The target is a response regulator receiver protein from Gammaproteobacteria.

Target sequence: MARILLIEDSPTDRAVFTQWLERGGHQVIFATNAEDGLELARKQLPDLVLMDVVLPGMSGFQATRALTRDGTTNKIPVLIVSTKSMETDRAWAMRQGAVDYVVKPPREEDLMARINQLVGAA

Starting nanobody, numbered sequentially along the chain: QVQLVETGGGLVQAGGSLRLSCAASGRTRPFLHMAWFRQAPGTEREFVALIRVAGITEYADSVKGRFVISRDNDKNMAYLQMNSLKSEDTAIYYCGASERNYLEDIGDTSEYDYWGQGTQVTVSS

Co-folded model of the target and the binder:
């Protein structure tokens, strides 16, 4: 299965997404802020980054841009999961290099199908 | 090993239609970007259309409204539906793919990691 970096500062969302990912047979690496998440991405080279937009300090949009413009991490898909639901938010995410954008709260089956498509089914 | 194979080229009269297919093999996950380029004799390979893994498309101005790019991520396929074909559409059409999240210049062939061998499209008057 895949190694997934979850960048999420909400303890509730982190617990839910971790449970879903582990039930799906994935390993979870997590960070509670973007800066730590970027370092983990470079060092651990996960198969996918699940990125919250609203983070302390650097935003998930800024972190996505940093990942997609860094030659070390620019082949790791970044899926954004965010409470922001406007089309302009989705468009901005895509311009930063996110491969997909999911509005919170997602349904488990929907989120997991998207993740499995991006990392390849085991 | 990753391979891209184009099919669907051929000879067609002006005003006609063709559908090109690009099959990717040797890879389990979809490419983040798939694109069609074309090259006429004596020219450089030029951008035609791009489709991102989430389905967002971009087109060269010369084909907007006539060509439609699509993909099937489960089958690792990309397609180019070419309608209202003109003699200037005559070219070898190449499928390209990139593993990168972000392409600095979608028309720059160096942004793409894999290429097919090409399929000839000839539009007769």

All structures and effects described here come from computation, not from experiment.

## Trial 1: Tyr102

Q: What happens to predicted affinity with tryptophan in place of the binder's Tyr102?

A: It rises, and this variant becomes the incumbent, the best design so far. The starting nanobody cannot be placed reliably on the target. The variant can, with Trp102 in CDR3 resting against the target's helical Arg69 and Arg95. The larger ring plausibly offers those long, positively charged side chains a broader face.

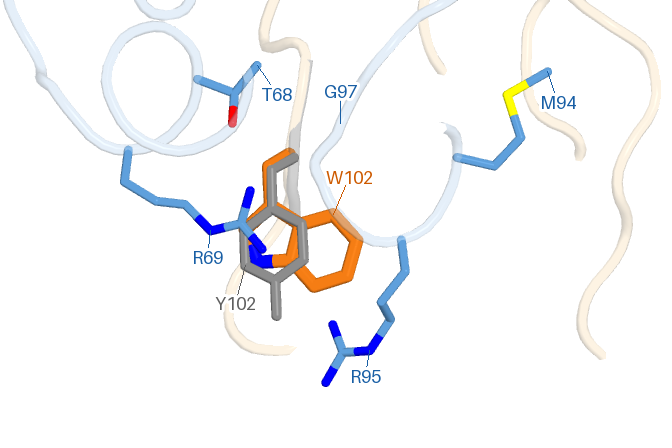
Tryptophan in place of Tyr102 near Arg69 and Arg95, with the old side chain gray, the new one orange and target residues blue. Dashes in these pictures mark polar contacts in a single prediction; the text follows the consensus of the predictions, so the two can differ.

## Trial 2: Arg29

Q: What affinity change is expected with phenylalanine in place of Arg29?

A: A large decrease. Arg29, in CDR1, lies against the target's Val119, and with phenylalanine no dependable binding mode emerges. A greasy ring might seem a natural partner for valine, but the site may need arginine's flexibility or charge.

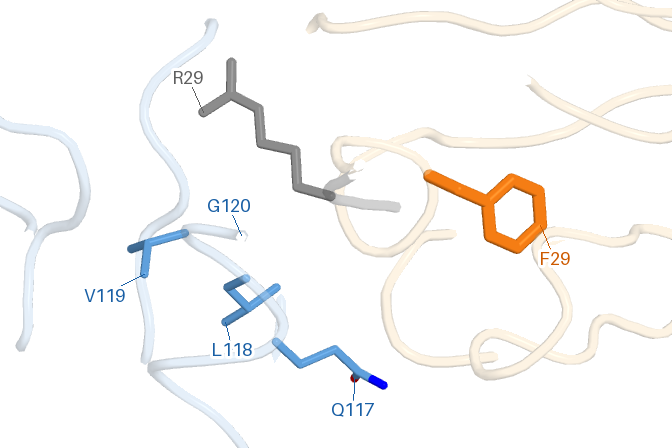
Phenylalanine in place of Arg29, laid onto the earlier design's pose near the target's Leu118 and Val119.

## Trial 3: Asn101

Q: Does lysine in place of Asn101 reduce predicted affinity?

A: Yes, sharply. In CDR3, Asn101 touches the target's Thr68, pairs backbone to backbone with its Asn74, and hydrogen-bonds to the backbone of Asn74 and Ile76. With lysine, the docking becomes uncertain. A short amide can both donate and accept hydrogen bonds, which probably suits this target loop better than a long chain that only donates.

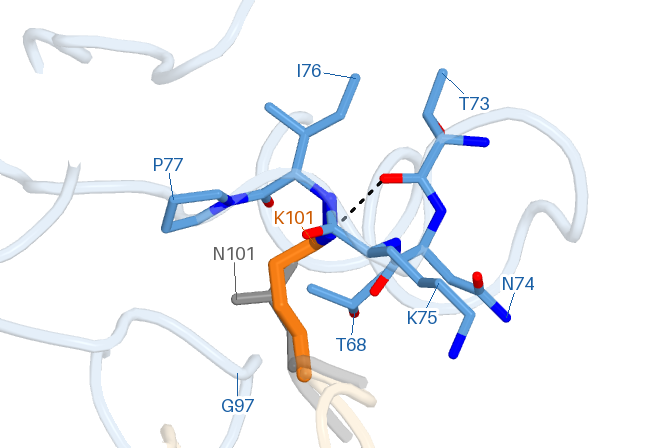
Lysine in place of Asn101, with the target's Thr68, Asn74 and Ile76.

## Trial 4: Thr28

Q: Is the variant with lysine in place of Thr28 predicted to bind more strongly?

A: Yes, it appears to, and it becomes the incumbent. Old and new side chains alike only graze the target's Gly120 from CDR1, so the contacts do not explain the gain.

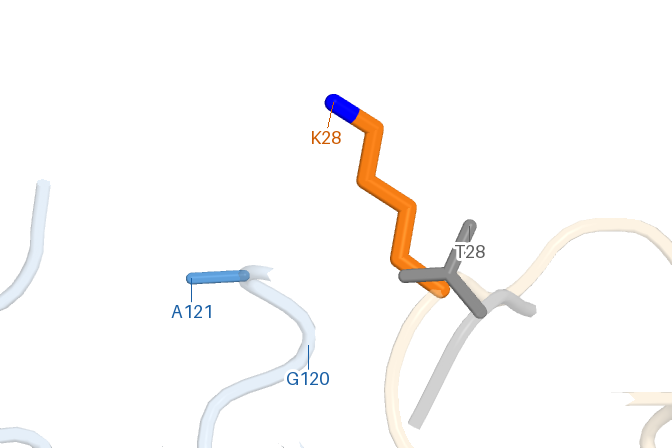
Lysine in place of Thr28, near the target's Gly120 and Ala121.

## Trial 5: Arg29

Q: What happens to modelled affinity with proline in place of Arg29?

A: It falls. Proline keeps the contact with the target's Val119, and the binder's Glu99 gains a salt bridge to the target's Lys75, but the binder's Arg52 stops leaning on the target's Met94. Like phenylalanine, proline is uncharged and less flexible than arginine, and either difference could matter.

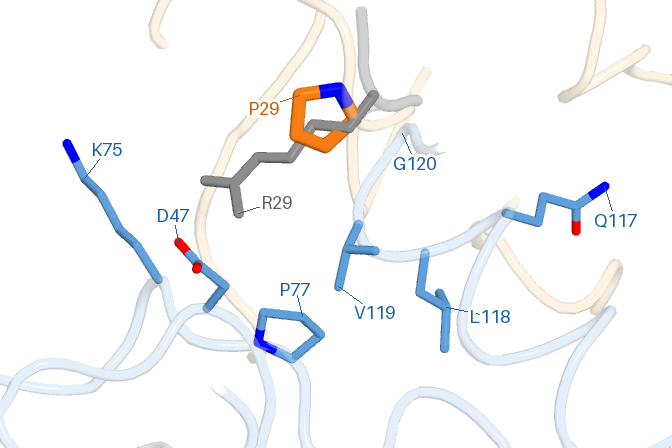
Proline in place of Arg29, with the target's Lys75, Leu118 and Val119.

## Trial 6: Lys28

Q: What is the expected affinity change with glutamine in place of Lys28?

A: A steep drop. The faint touch on the target's Gly120 gives way to no consistent contact. Elsewhere, the binder's Arg52 loses its packing against the target's Met94, and framework residue Asp74 loses a hydrogen bond to the target's Gln117. Lysine outperforms both neutral residues tried here, so its charge may help, though no direct partner is apparent.

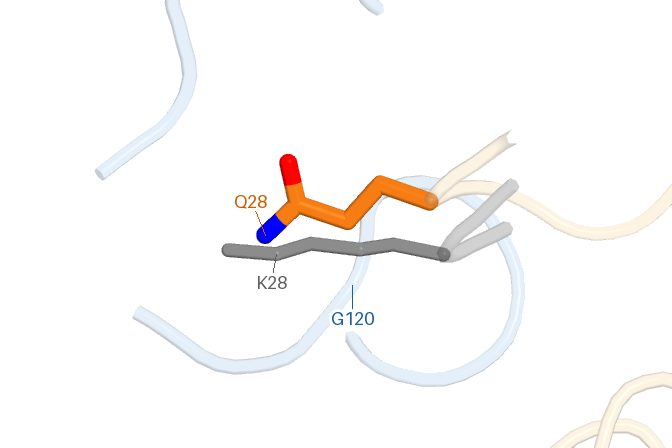
Glutamine in place of Lys28, near the target's Gly120.

## Trial 7: Leu32

Q: Does glutamate in place of Leu32 lower computed affinity?

A: Yes, greatly. Leu32, in CDR1, nestles against the target's Pro77 and Val99, whereas the variant has no trustworthy placement. Burying a carboxylate against these nonpolar residues would likely cost it its water with nothing in return.

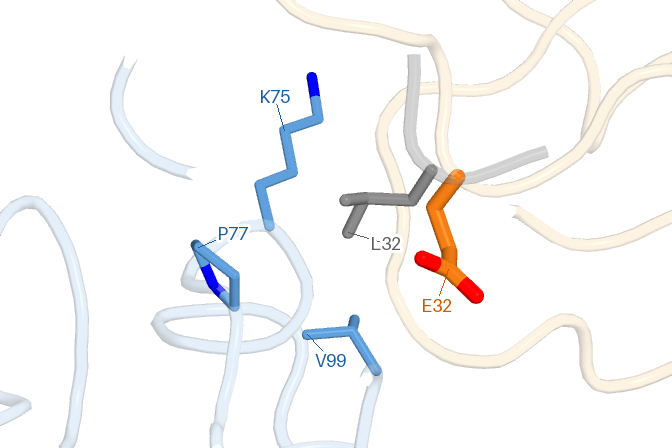
Glutamate in place of Leu32, with the target's Pro77 and Val99.

## Trial 8: Arg100

Q: Is binding predicted to be stronger with proline in place of the binder's Arg100?

A: No, it appears much weaker. Arg100, in CDR3, runs along the target's Asn74 and Lys75, and with proline the complex is no longer well defined. Proline removes the long side chain and restricts the backbone, which may also disturb the hydrogen bonds of neighboring Asn101.

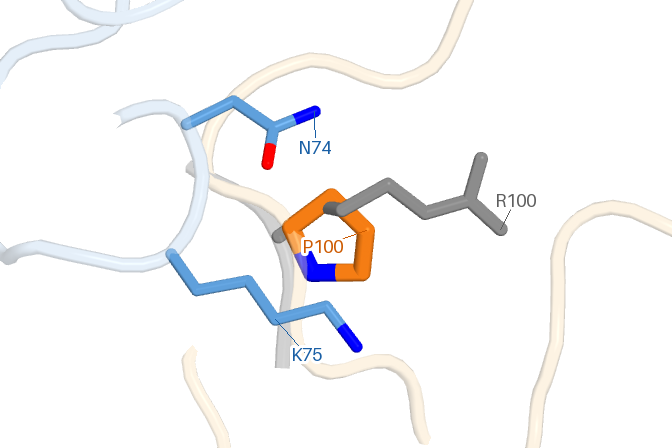
Proline in place of Arg100, with the target's Asn74 and Lys75.

## Trial 9: Glu99

Q: What happens to predicted affinity with glutamine in place of the binder's Glu99?

A: It falls. Both residues reach from CDR3 to the target's Lys75. The binder's Arg29 gains a salt bridge to the target's Asp47, but its Pro30 comes away from Gln117, and its Arg52 loses both packing and hydrogen bonding to Met94. Because glutamine has nearly glutamate's shape, the missing negative charge is the likely cause.

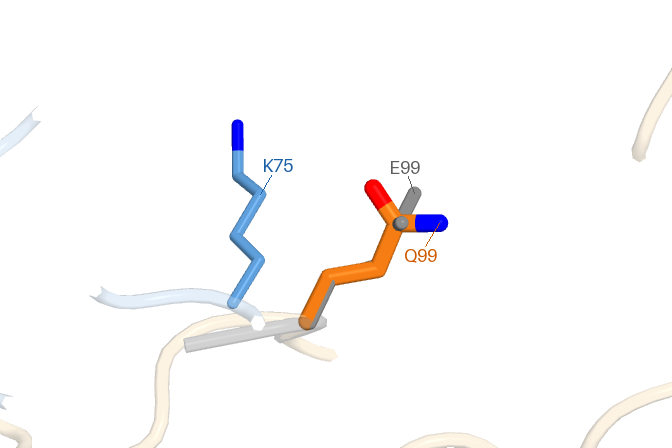
Glutamine in place of Glu99, beside the target's Lys75.

## Trial 10: Glu99

Q: What affinity change is expected with lysine in place of Glu99?

A: A large decrease. Glutamate rests against the target's Lys75, while the lysine variant finds no convincing position. Negative does best here, neutral worse and positive worst, as attraction turning into repulsion would suggest.

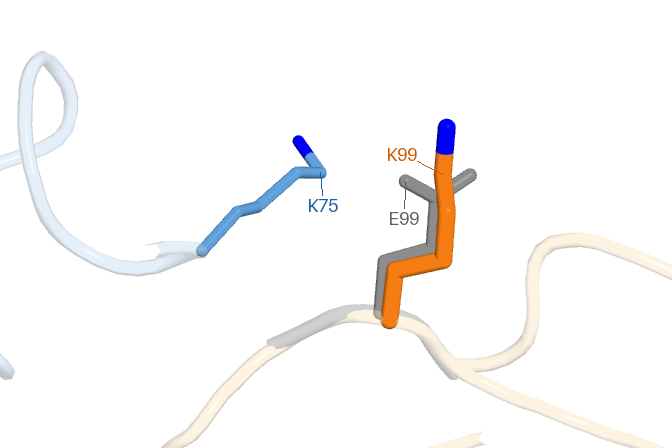
Lysine in place of Glu99, beside the target's Lys75.

## Trial 11: Arg52

Q: Does tyrosine in place of Arg52 reduce modelled affinity?

A: Yes, by a wide margin. Arg52, in CDR2, lies against the target's Met94 and hydrogen-bonds to the backbone of Met94 and Ala98. With tyrosine, no reliable arrangement is found. A lone hydroxyl on a stiff ring probably cannot replace arginine's spread of hydrogen-bond donors.

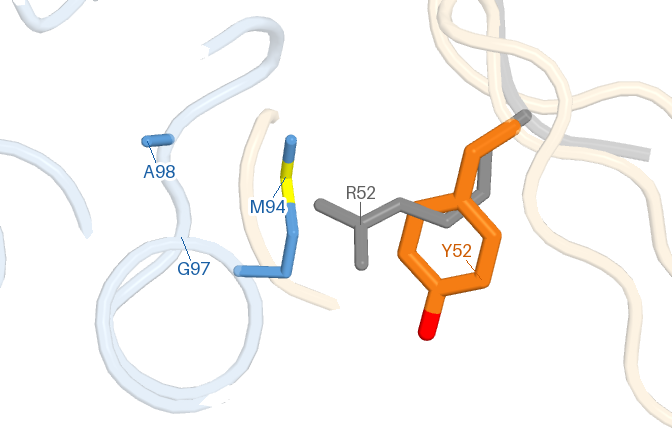
Tyrosine in place of Arg52, with the target's Met94 and Ala98.

## Trial 12: Pro30

Q: Is the variant with tyrosine in place of Pro30 predicted to bind more tightly?

A: No, it appears to bind far more weakly. Pro30, in CDR1, sits against the target's Gln117, and the variant's placement is uncertain. Tyrosine may be too bulky, or the loop may depend on proline's rigidity.

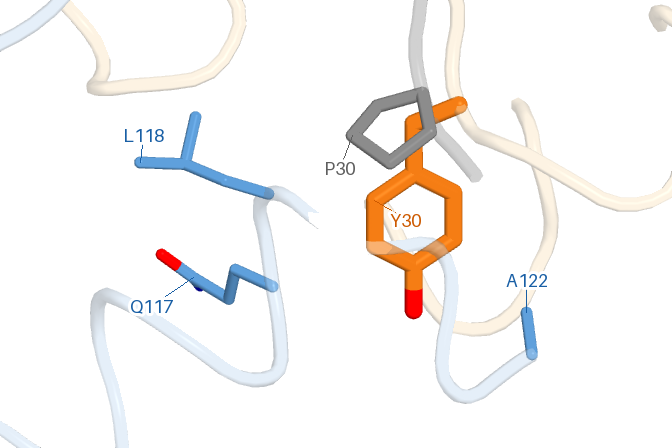
Tyrosine in place of Pro30, near the target's Gln117 and Leu118.

## Trial 13: Val53

Q: What happens to computed affinity with tyrosine in place of Val53?

A: It rises substantially, giving a new incumbent. Val53, in CDR2, touches the target's Val99 and Leu118. Tyrosine keeps both, extends to Arg114 and Gln117 on the helix, and hydrogen-bonds to Gln117. The binder's Arg29 also picks up contact with Leu118. A large ring with a polar tip seems well matched to this patch of greasy and polar residues.

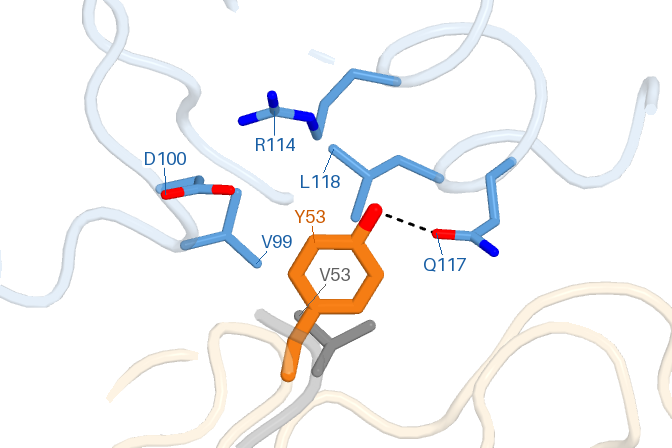
Tyrosine in place of Val53, with the target's Val99, Arg114, Gln117 and Leu118.

## Trial 14: Tyr53

Q: What is the expected affinity change with asparagine in place of Tyr53?

A: A large decrease. Tyrosine spans the target's Val99, Arg114, Gln117 and Leu118, while asparagine leaves the binder without a credible docking. It can form hydrogen bonds, but presumably lacks the reach and nonpolar surface this patch rewards.

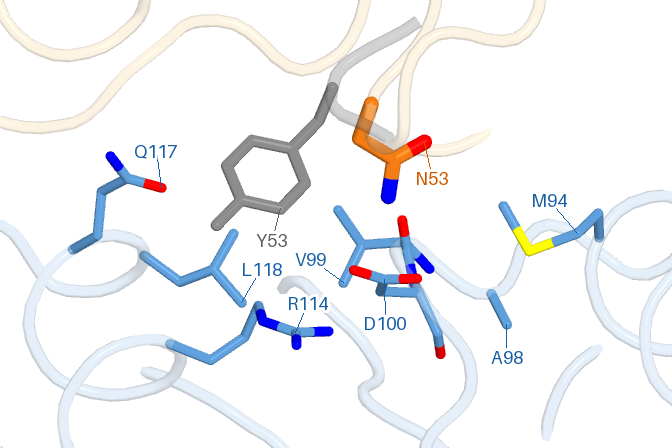
Asparagine in place of Tyr53, laid onto the earlier design's pose near the target's Val99, Gln117 and Leu118.

## Trial 15: Pro30

Q: With Tyr53 now present, does tyrosine in place of Pro30 reduce predicted affinity?

A: Yes, severely. This time the complex is defined, and Tyr30 trades proline's contact with the target's Gln117 for packing and a hydrogen bond to the backbone at Leu118. Meanwhile the binder's Arg29, Leu32 and Arg52 lose their packing against Leu118, Pro77 and Met94, respectively. The ring seems to make room for itself at the expense of other contacts.

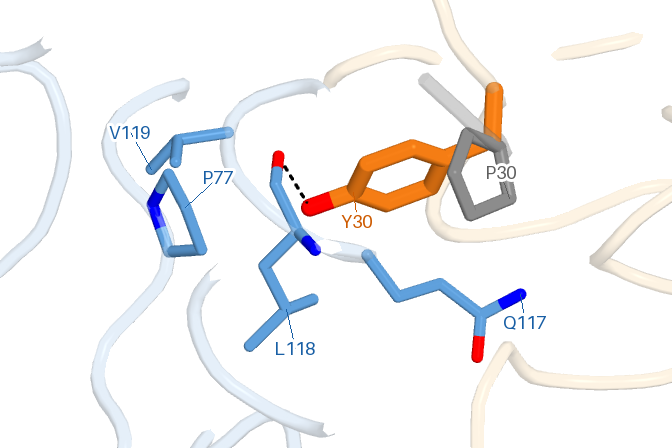
Tyrosine in place of Pro30, with the target's Pro77, Gln117 and Leu118.

## Trial 16: Arg52

Q: Is stronger binding predicted with leucine in place of Arg52?

A: No, it appears far weaker. Arginine engages the target's Met94 and Ala98, but leucine keeps no lasting contact, and the binder's Leu32 slips off the target's Pro77. Together with the tyrosine result, this suggests that the site needs arginine's reach and hydrogen bonds more than hydrophobic bulk.

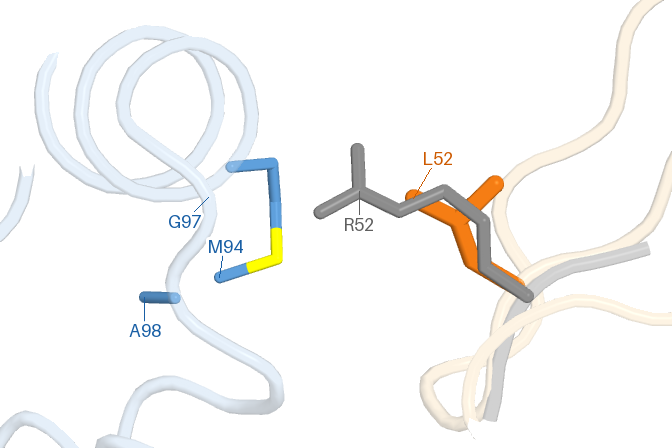
Leucine in place of Arg52, with the target's Met94 and Ala98.

## What this target wants

The best design comes from trial 13 and carries three mutations: lysine in place of Thr28, tyrosine in place of Val53 and tryptophan in place of Tyr102. It is predicted to bind far better than the start, with a confidently modelled interface.

Final sequence: QVQLVETGGGLVQAGGSLRLSCAASGRKRPFLHMAWFRQAPGTEREFVALIRYAGITEYADSVKGRFVISRDNDKNMAYLQMNSLKSEDTAIYYCGASERNWLEDIGDTSEYDYWGQGTQVTVSS

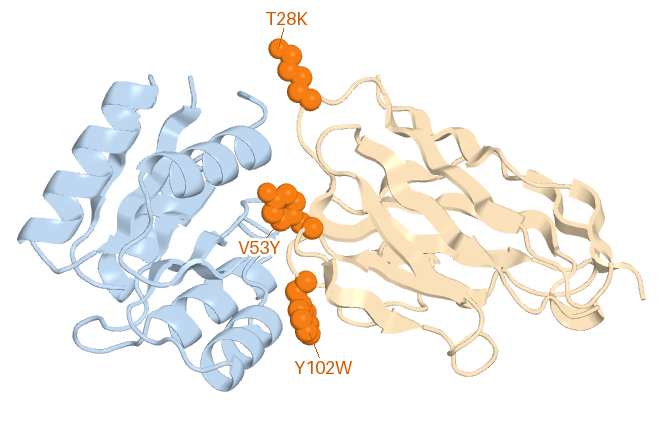
The whole final complex, with the target pale blue, the binder pale orange and side chains that differ from the start as orange spheres.

The predictions favor large aromatics at two binder positions: Trp102 against the target's Arg69 and Arg95, and Tyr53 across its Val99, Arg114, Gln117 and Leu118. They also favor hydrogen bonds to the target's backbone, from Arg52 to Met94 and Ala98, and from Asn101 to Asn74 and Ile76.

In CDR3, the binder does best with acidic Glu99 facing the target's Lys75 and long Arg100 beside it. In CDR1, it does best with flexible Arg29, compact Pro30 and nonpolar Leu32, plus Lys28 for reasons the contacts leave open.

The predictions disfavor aromatics at binder positions 29, 30 and 52, proline at 29 or 100, leucine at 52, and glutamine at 28. They also argue against an acid at 32, a small polar residue at 53, lysine at 101, and removing or reversing the charge at 99.